# Varying a nanobody against a DUF2969 protein

The target is a DUF2969 domain-containing protein from Streptococcaceae.

Target sequence: MSKKKDTEIEVIDTKTGVQVKSGKKIIADINEENGSFVVVASGKELAVTRNFADAMEEAIKAYNLGA

Starting nanobody, numbered sequentially along the chain: EVQLVESGGGVVQPGGSLRLSCAASGFTFSTNFMYWYRQAAGIERELIASIMFRFWLRYVKSVKGRFTISRDNSENTMYLQMNSLRAEDTGLYYCAKTEKNIYFPDGPSPEDIAYWGQGTLVTVSS

Predicted complex (target, then binder):
Amino acid sequence: MSKKKDTEIEVIDTKTGVQVKSGKKIIADINEENGSFVVVASGKELAVTRNFADAMEEAIKAYNLGA
Amino acid sequence: EVQLVESGGGVVQPGGSLRLSCAASGFTFSTNFMYWYRQAAGIERELIASIMFRFWLRYVKSVKGRFTISRDNSENTMYLQMNSLRAEDTGLYYCAKTEKNIYFPDGPSPEDIAYWGQGTLVTVSS
């Protein structure tokens, strides 16, 4: 069974943080604000985390649940 | 053309220290995820440290607390500071880069790496 190859998550550097993509679809933007990471998907704030890894997990979790 | 060149390897006694360098060119260094791997004789290359976007550093358990990954964007150089070296740290050390900045929850496998340096040898012997 393939591990995580079914969902390759690309991270693109932006001026305010990163854009998270799966293929051509933008999953979320993660913006660094005052030492925190704000996860935004479809124009809505999903989460605010203290570190980037948690922000990534929130973005991927929301995408997988909504997909 | 992406090029990665390691240096700083050598022979050191247990408990000693070494600092490895990886000179990089051919891509935007400051925004790219970079990795250190090592390979002991007869074993597959092992990811040991990652330096990713600005604040994102990771280490495997066997080196955490002893090794420090860093980068100097003005010199396009990644470093691995190795302290408290042990015999099991002996091996060929590679800097590495994936083609894109892909999120790998457990770090990339050697098969996910697009560019390797030629390696620098670290020998820890009493």

All structures and outcomes described here are computed predictions, not laboratory measurements.

## The middle of CDR3

The first variant, Y103L, is disfavored by the calculation relative to the starting design. The binder's Tyr103 forms a backbone hydrogen bond with target Ile9 and rests against Ile9 and the helical residues Met56 and Ile60. With leucine, no reliable binding arrangement emerges, perhaps because the shorter side chain cannot span this hydrophobic patch.

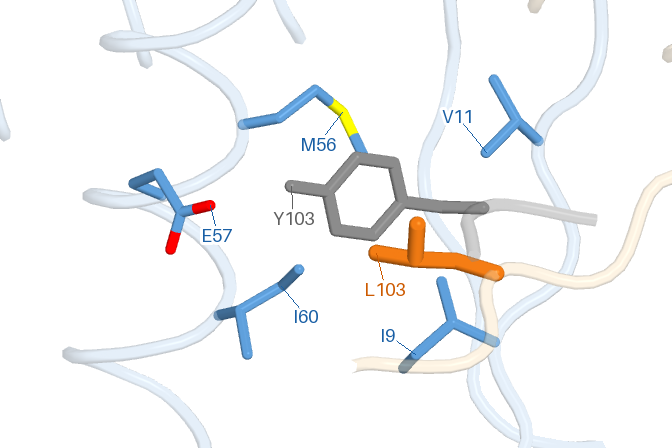
Y103L near target Ile9, Met56 and Ile60, with the old side chain gray, the new one orange and target residues blue. Only one of the repeated predictions is pictured each time, with dashes for its possible hydrogen bonds; the description keeps to bonds found in a majority of the models.

S109K makes no appreciable difference. Neither serine nor lysine at this CDR3 position touches the target consistently, although the nanobody shifts and its Phe33 gains contact with target Ile9. The starting design remains the current lead.

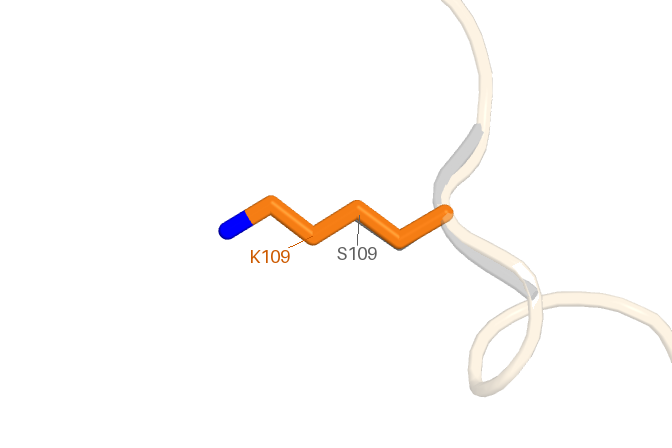
S109K, with the old binder laid onto the new pose and no target residue nearby.

For Y103Q, the predicted effect is negative. The nanobody can no longer be placed with confidence, and polar, flexible glutamine is plausibly a poor substitute for an aromatic ring against target Ile9, Met56 and Ile60.

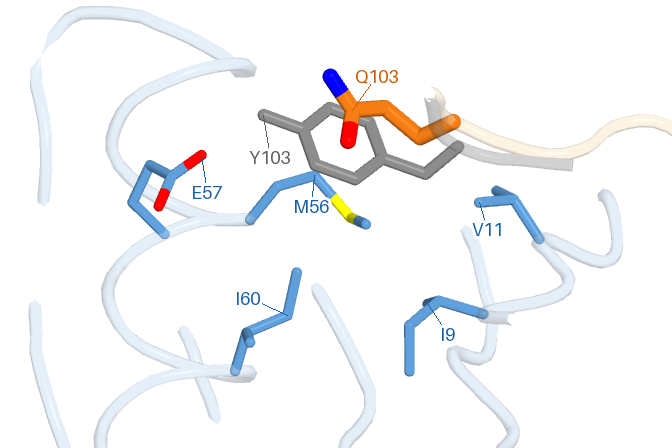
Y103Q overlaid on the earlier pose, near target Ile9, Met56 and Ile60.

## The loops along the target's strands and helix

F53Y/N101V comes out about level with the current lead. In CDR2, Phe53 lies against target Asp13 and Val18, whereas tyrosine hydrogen-bonds to Asp13 and touches target Val11, Val18 and Phe52. In CDR3, the backbone hydrogen bond of residue 101 moves from target Val11 to Ile9. The rearranged contacts bring no net gain, and neither mutation is kept.

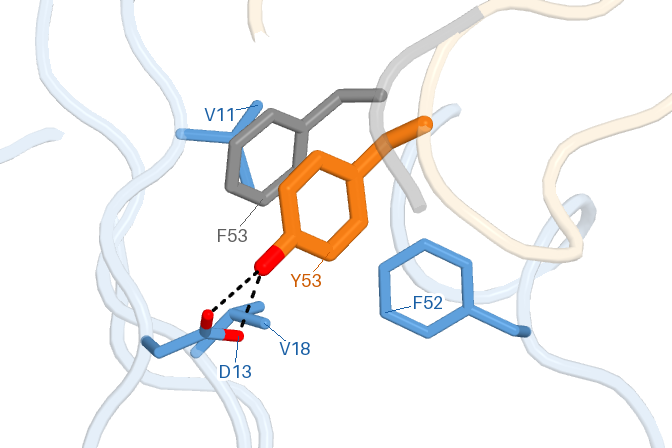
F53Y near target Val11, Asp13, Val18 and Phe52, with the old binder laid onto the new pose.

W56A/N101F is also neutral. The binder's Trp56 covers target Phe52, Ala53 and Met56, while alanine only grazes that helix. New contacts from binder Met52 to target Val11 and Phe52 may compensate. Binder Phe101 keeps the bond to target Val11, which needs only backbone atoms.

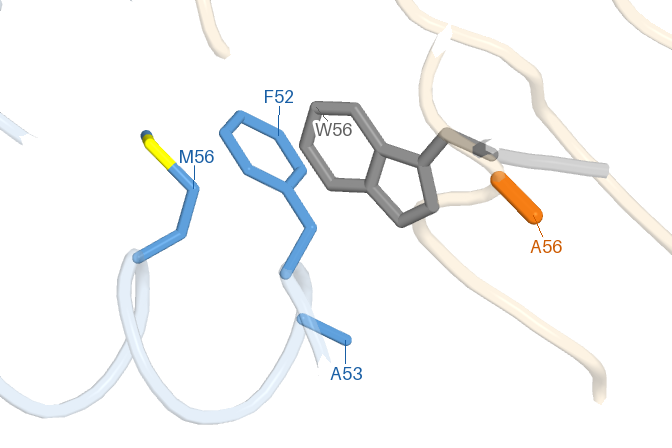
W56A beside target Phe52, Ala53 and Met56.

The calculation disfavors F33R/D106L. In the current lead, Phe33 of CDR1 sits on target Val11, while Asp106 of CDR3 has no lasting target contact. The variant has no dependable pose. A charge against valine is a likely problem, though the two mutations are not separated.

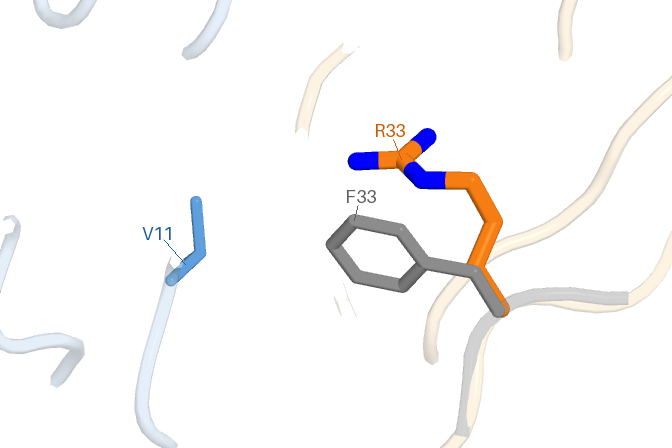
F33R overlaid on the earlier pose, beside target Val11.

T31Y/S109W leaves the prediction essentially unchanged. Tyrosine in CDR1 leans on target Asp13 as Thr31 does, and binder position 109 stays out of the interface. The larger side chains find no new partners and are not retained.

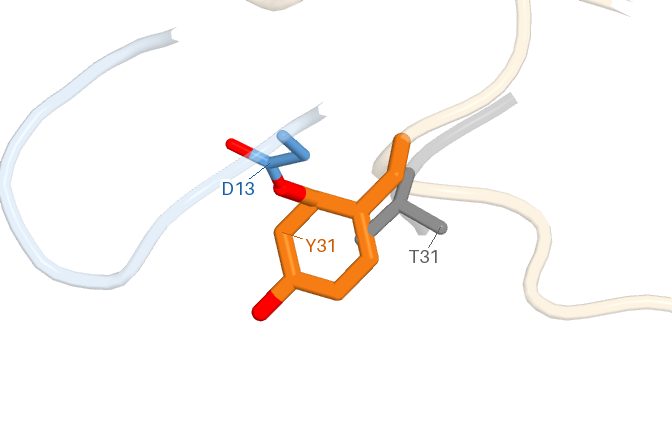
T31Y beside target Asp13.

N101I/I102L has a negative predicted effect. The binder's Asn101 pairs its backbone with target Val11, and its Ile102 lies against target Ile9 and Glu10. The variant yields no convincing complex. Leucine lacks the beta-branching that suits an extended backbone, which may matter here, but either mutation could be responsible.

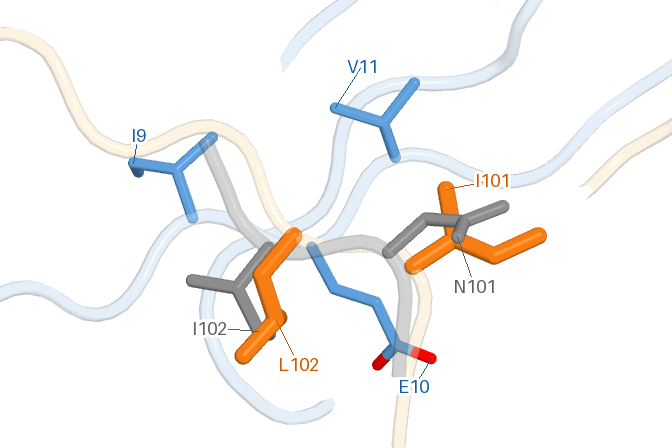
N101I/I102L overlaid on the earlier pose, along target Ile9, Glu10 and Val11.

K100H/Y103F is likewise disfavored. Binder Lys100 only brushes target Glu10, while Tyr103 is seated on the hydrophobic patch, and after both change, the placement becomes uncertain. Since phenylalanine preserves the ring, the cost may lie in the missing hydroxyl, the histidine or both.

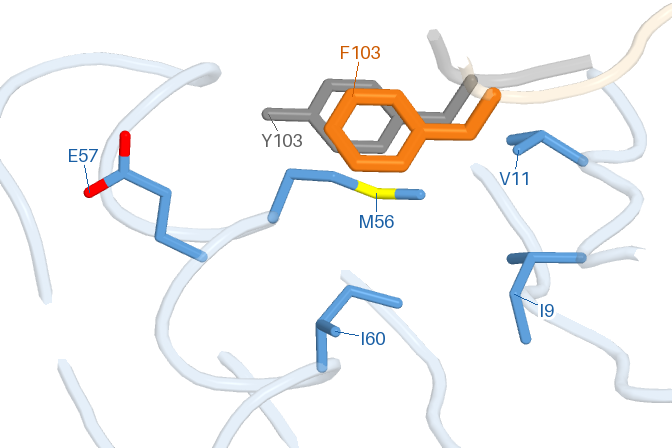
Y103F near target Ile9, Met56, Glu57 and Ile60.

With N101F/I102M, the predicted effect is again negative. No trustworthy pose replaces the contacts with target Ile9, Glu10 and Val11. Because N101F is tolerated alongside W56A, suspicion falls on losing the binder's Ile102, although no variant changes it alone.

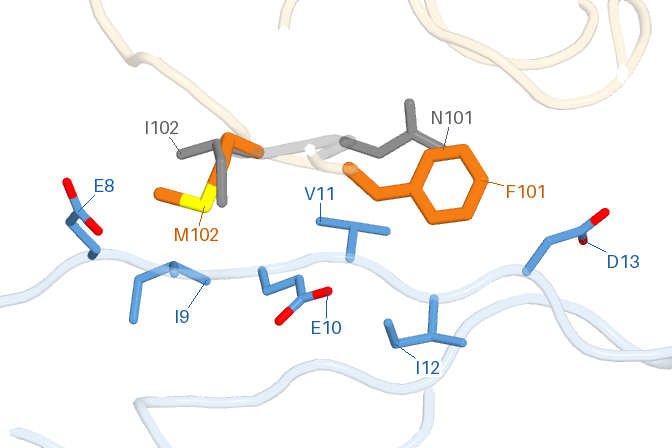
N101F/I102M overlaid on the earlier pose, along target Glu8 through Asp13.

## CDR2 and its neighboring loops

F53S is favored by the calculation and becomes the current lead. Serine makes only glancing contact with target Asp13 and Val18, where the phenyl ring sat, but the nanobody shifts. Its Arg54 now hydrogen-bonds to the backbone of target Thr14, its Phe55 meets target Thr16, and its Phe33 reaches target Ile9. Since tyrosine here brought no gain when paired with N101V, removing bulk may be what lets the neighbors settle against the target.

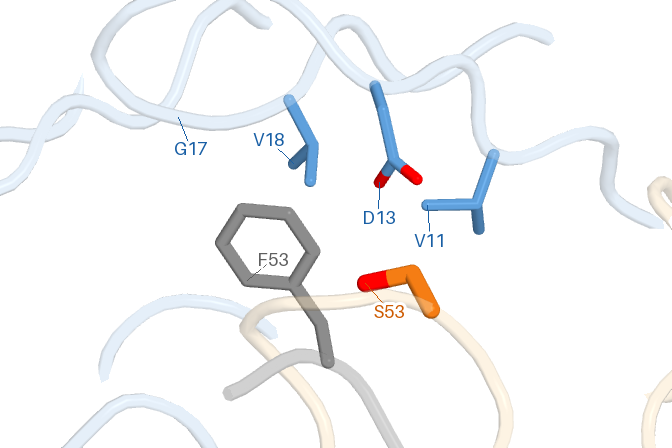
F53S near target Val11, Asp13, Gly17 and Val18.

F33Q/K100I is strongly disfavored against this new lead. Binder Phe33 contacts target Ile9 and Val11, but glutamine scarcely reaches Ile9. Binder residue 100 touches target Glu8 as either lysine or isoleucine, so lost hydrophobic packing at position 33 is the likelier cause.

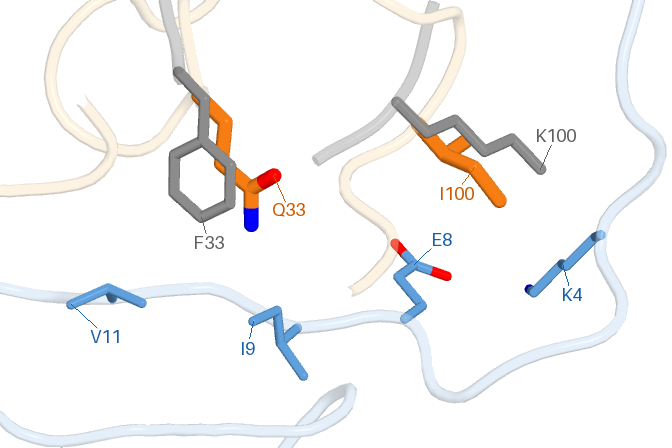
F33Q/K100I near target Glu8, Ile9 and Val11.

The predicted effect of M52I/F55Y is positive, and both mutations join the current lead. Binder residue 52 has no steady target contact before or after. Tyr55 keeps the old ring's contacts with target Gly17, Val18, Glu32 and Phe52, and exchanges Thr16 for Phe37. As the pose shifts, binder Arg54 gains a salt bridge to target Asp13 and binder Ser53 meets target Phe52, while some packing on target Ile9 and Val11 is lost. Tyrosine may suit this partly polar surface, but neither mutation can be credited alone.

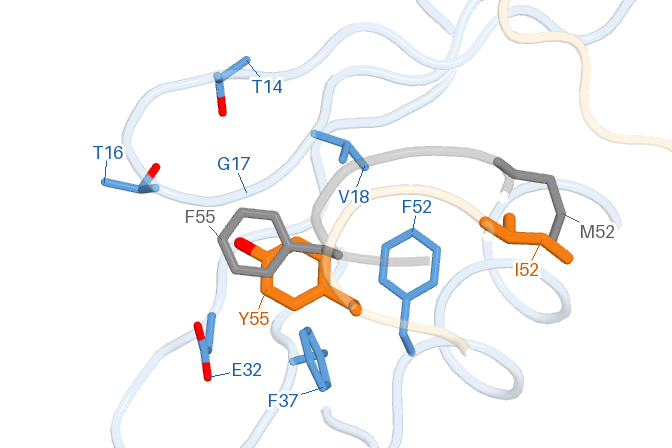
M52I/F55Y near target Gly17, Val18, Glu32, Phe37 and Phe52.

W56E/A114D is favored too, and both mutations are carried forward. Glutamate lies against target Phe52 and Ala53 as tryptophan did, while residue 114 of CDR3 stays off the interface. Binder Arg54 adds a hydrogen bond to the backbone of target Gly17, and binder Lys100 gains contact with target Glu10. The benefit may be indirect, as contacts at the mutated sites do not explain it.

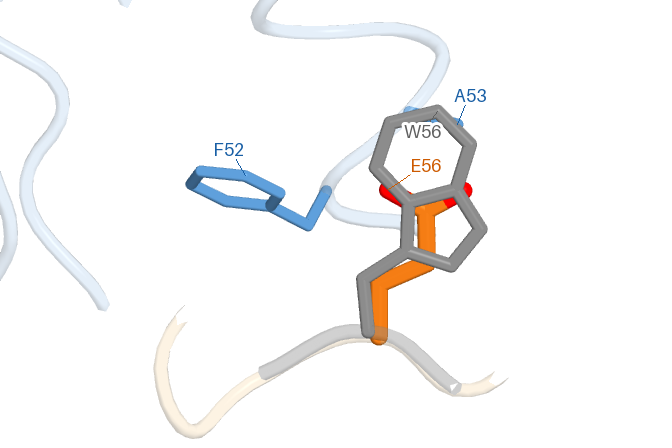
W56E beside target Phe52 and Ala53.

## CDR1 and CDR3

T31H/N101Y has a large negative predicted effect. In the current lead, Thr31 touches target Asp13 and Asn101 pairs with target Val11, but the variant cannot be positioned reliably. Both binder sites accepted aromatic residues in earlier backgrounds, so size alone is an insufficient explanation. The combination, or the shifted pose, may leave less room.

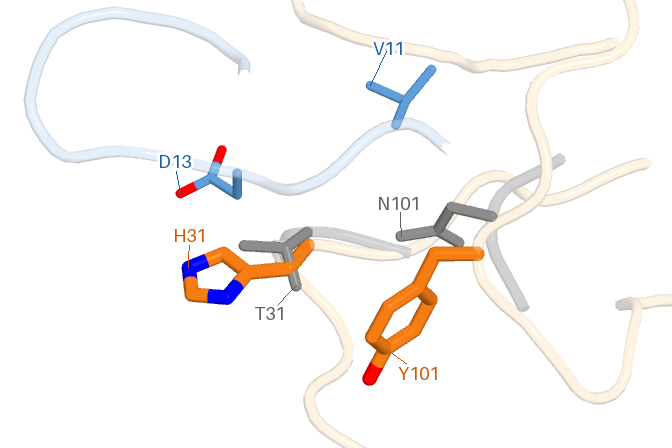
T31H/N101Y overlaid on the earlier pose, near target Val11 and Asp13.

The calculation is indifferent to D106G/I113M, which is not kept. Neither CDR3 position engages the target consistently before or after, in keeping with the flat result.

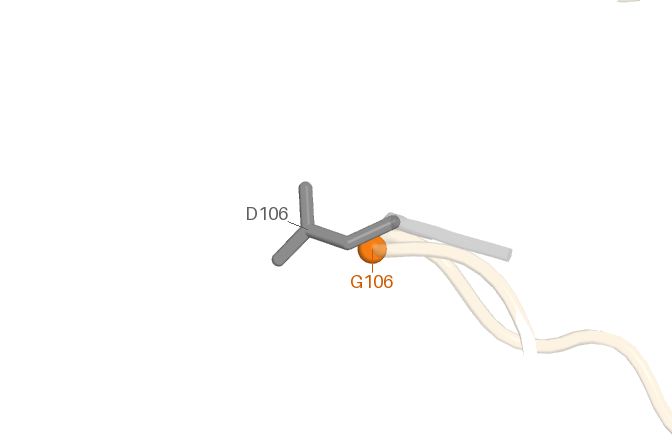
D106G, with no target residue close enough to draw.

## Around target Asp13 and Ile60

S53R/R54E is disfavored. Binder Arg53 takes over the salt bridge to target Asp13 and the hydrogen bond to Gly17, but Glu54 finds no stable partner and the bond to target Thr14 disappears. Binder Tyr55 and Glu56 also lose some packing. The relocated arginine seems to rebuild the network only in part, and glutamate may be repelled by Asp13.

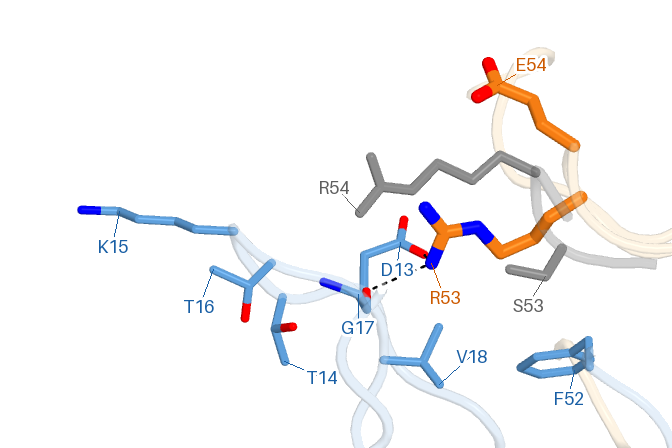
S53R/R54E near target Asp13, Thr14, Gly17 and Val18.

Y103L, made this time in the current lead, again has a negative predicted effect. Leucine preserves the backbone bond to target Ile9 and the packing on Ile9 and Met56, but no longer touches Ile60. Binder Glu56 also loses contact with target Phe52. The missing Ile60 contact supports the idea that tyrosine's reach matters.

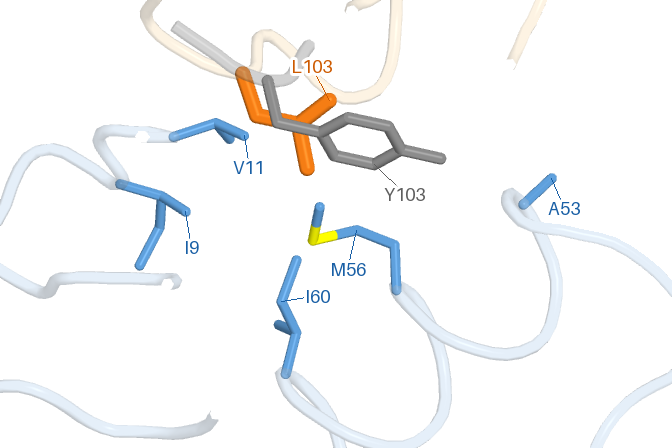
Y103L near target Ile9, Met56 and Ile60.

## The whole interface

The best design carries M52I/F53S/F55Y/W56E/A114D. The calculation strongly favors it over the start, and its interface is predicted with confidence.

Final sequence: EVQLVESGGGVVQPGGSLRLSCAASGFTFSTNFMYWYRQAAGIERELIASIISRYELRYVKSVKGRFTISRDNSENTMYLQMNSLRAEDTGLYYCAKTEKNIYFPDGPSPEDIDYWGQGTLVTVSS

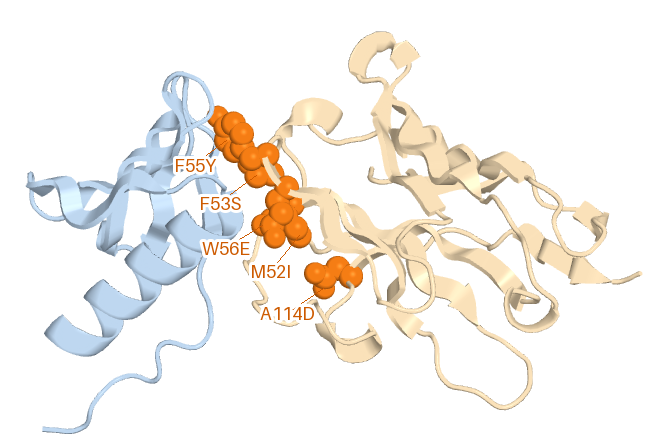
The final complex, with the target pale blue, the binder pale orange and side chains that differ from the start as orange spheres.

The predictions favor a binder whose CDR3 pairs its backbone with target Val11 and Ile9 through positions 101 and 103. They prefer tyrosine at 103, reaching across target Ile9, Met56 and Ile60. Paired mutations also suggest keeping isoleucine at binder position 102 and a hydrophobic ring at 33, over target Val11.

In CDR2, the favored arrangement has a small residue at 53, an arginine at 54 that engages target Asp13 and the adjacent loop backbone, and a tyrosine at 55 against target Val18, Phe37 and Phe52. Binder position 56 does not need a large aromatic side chain, and positions 106, 109 and 113 show little to gain.

The predictions argue against replacing the binder's Tyr103 or Ile102, putting polar or charged residues at 33, enlarging 31 and 101 together, or moving the arginine to 53 and leaving an acidic residue at 54.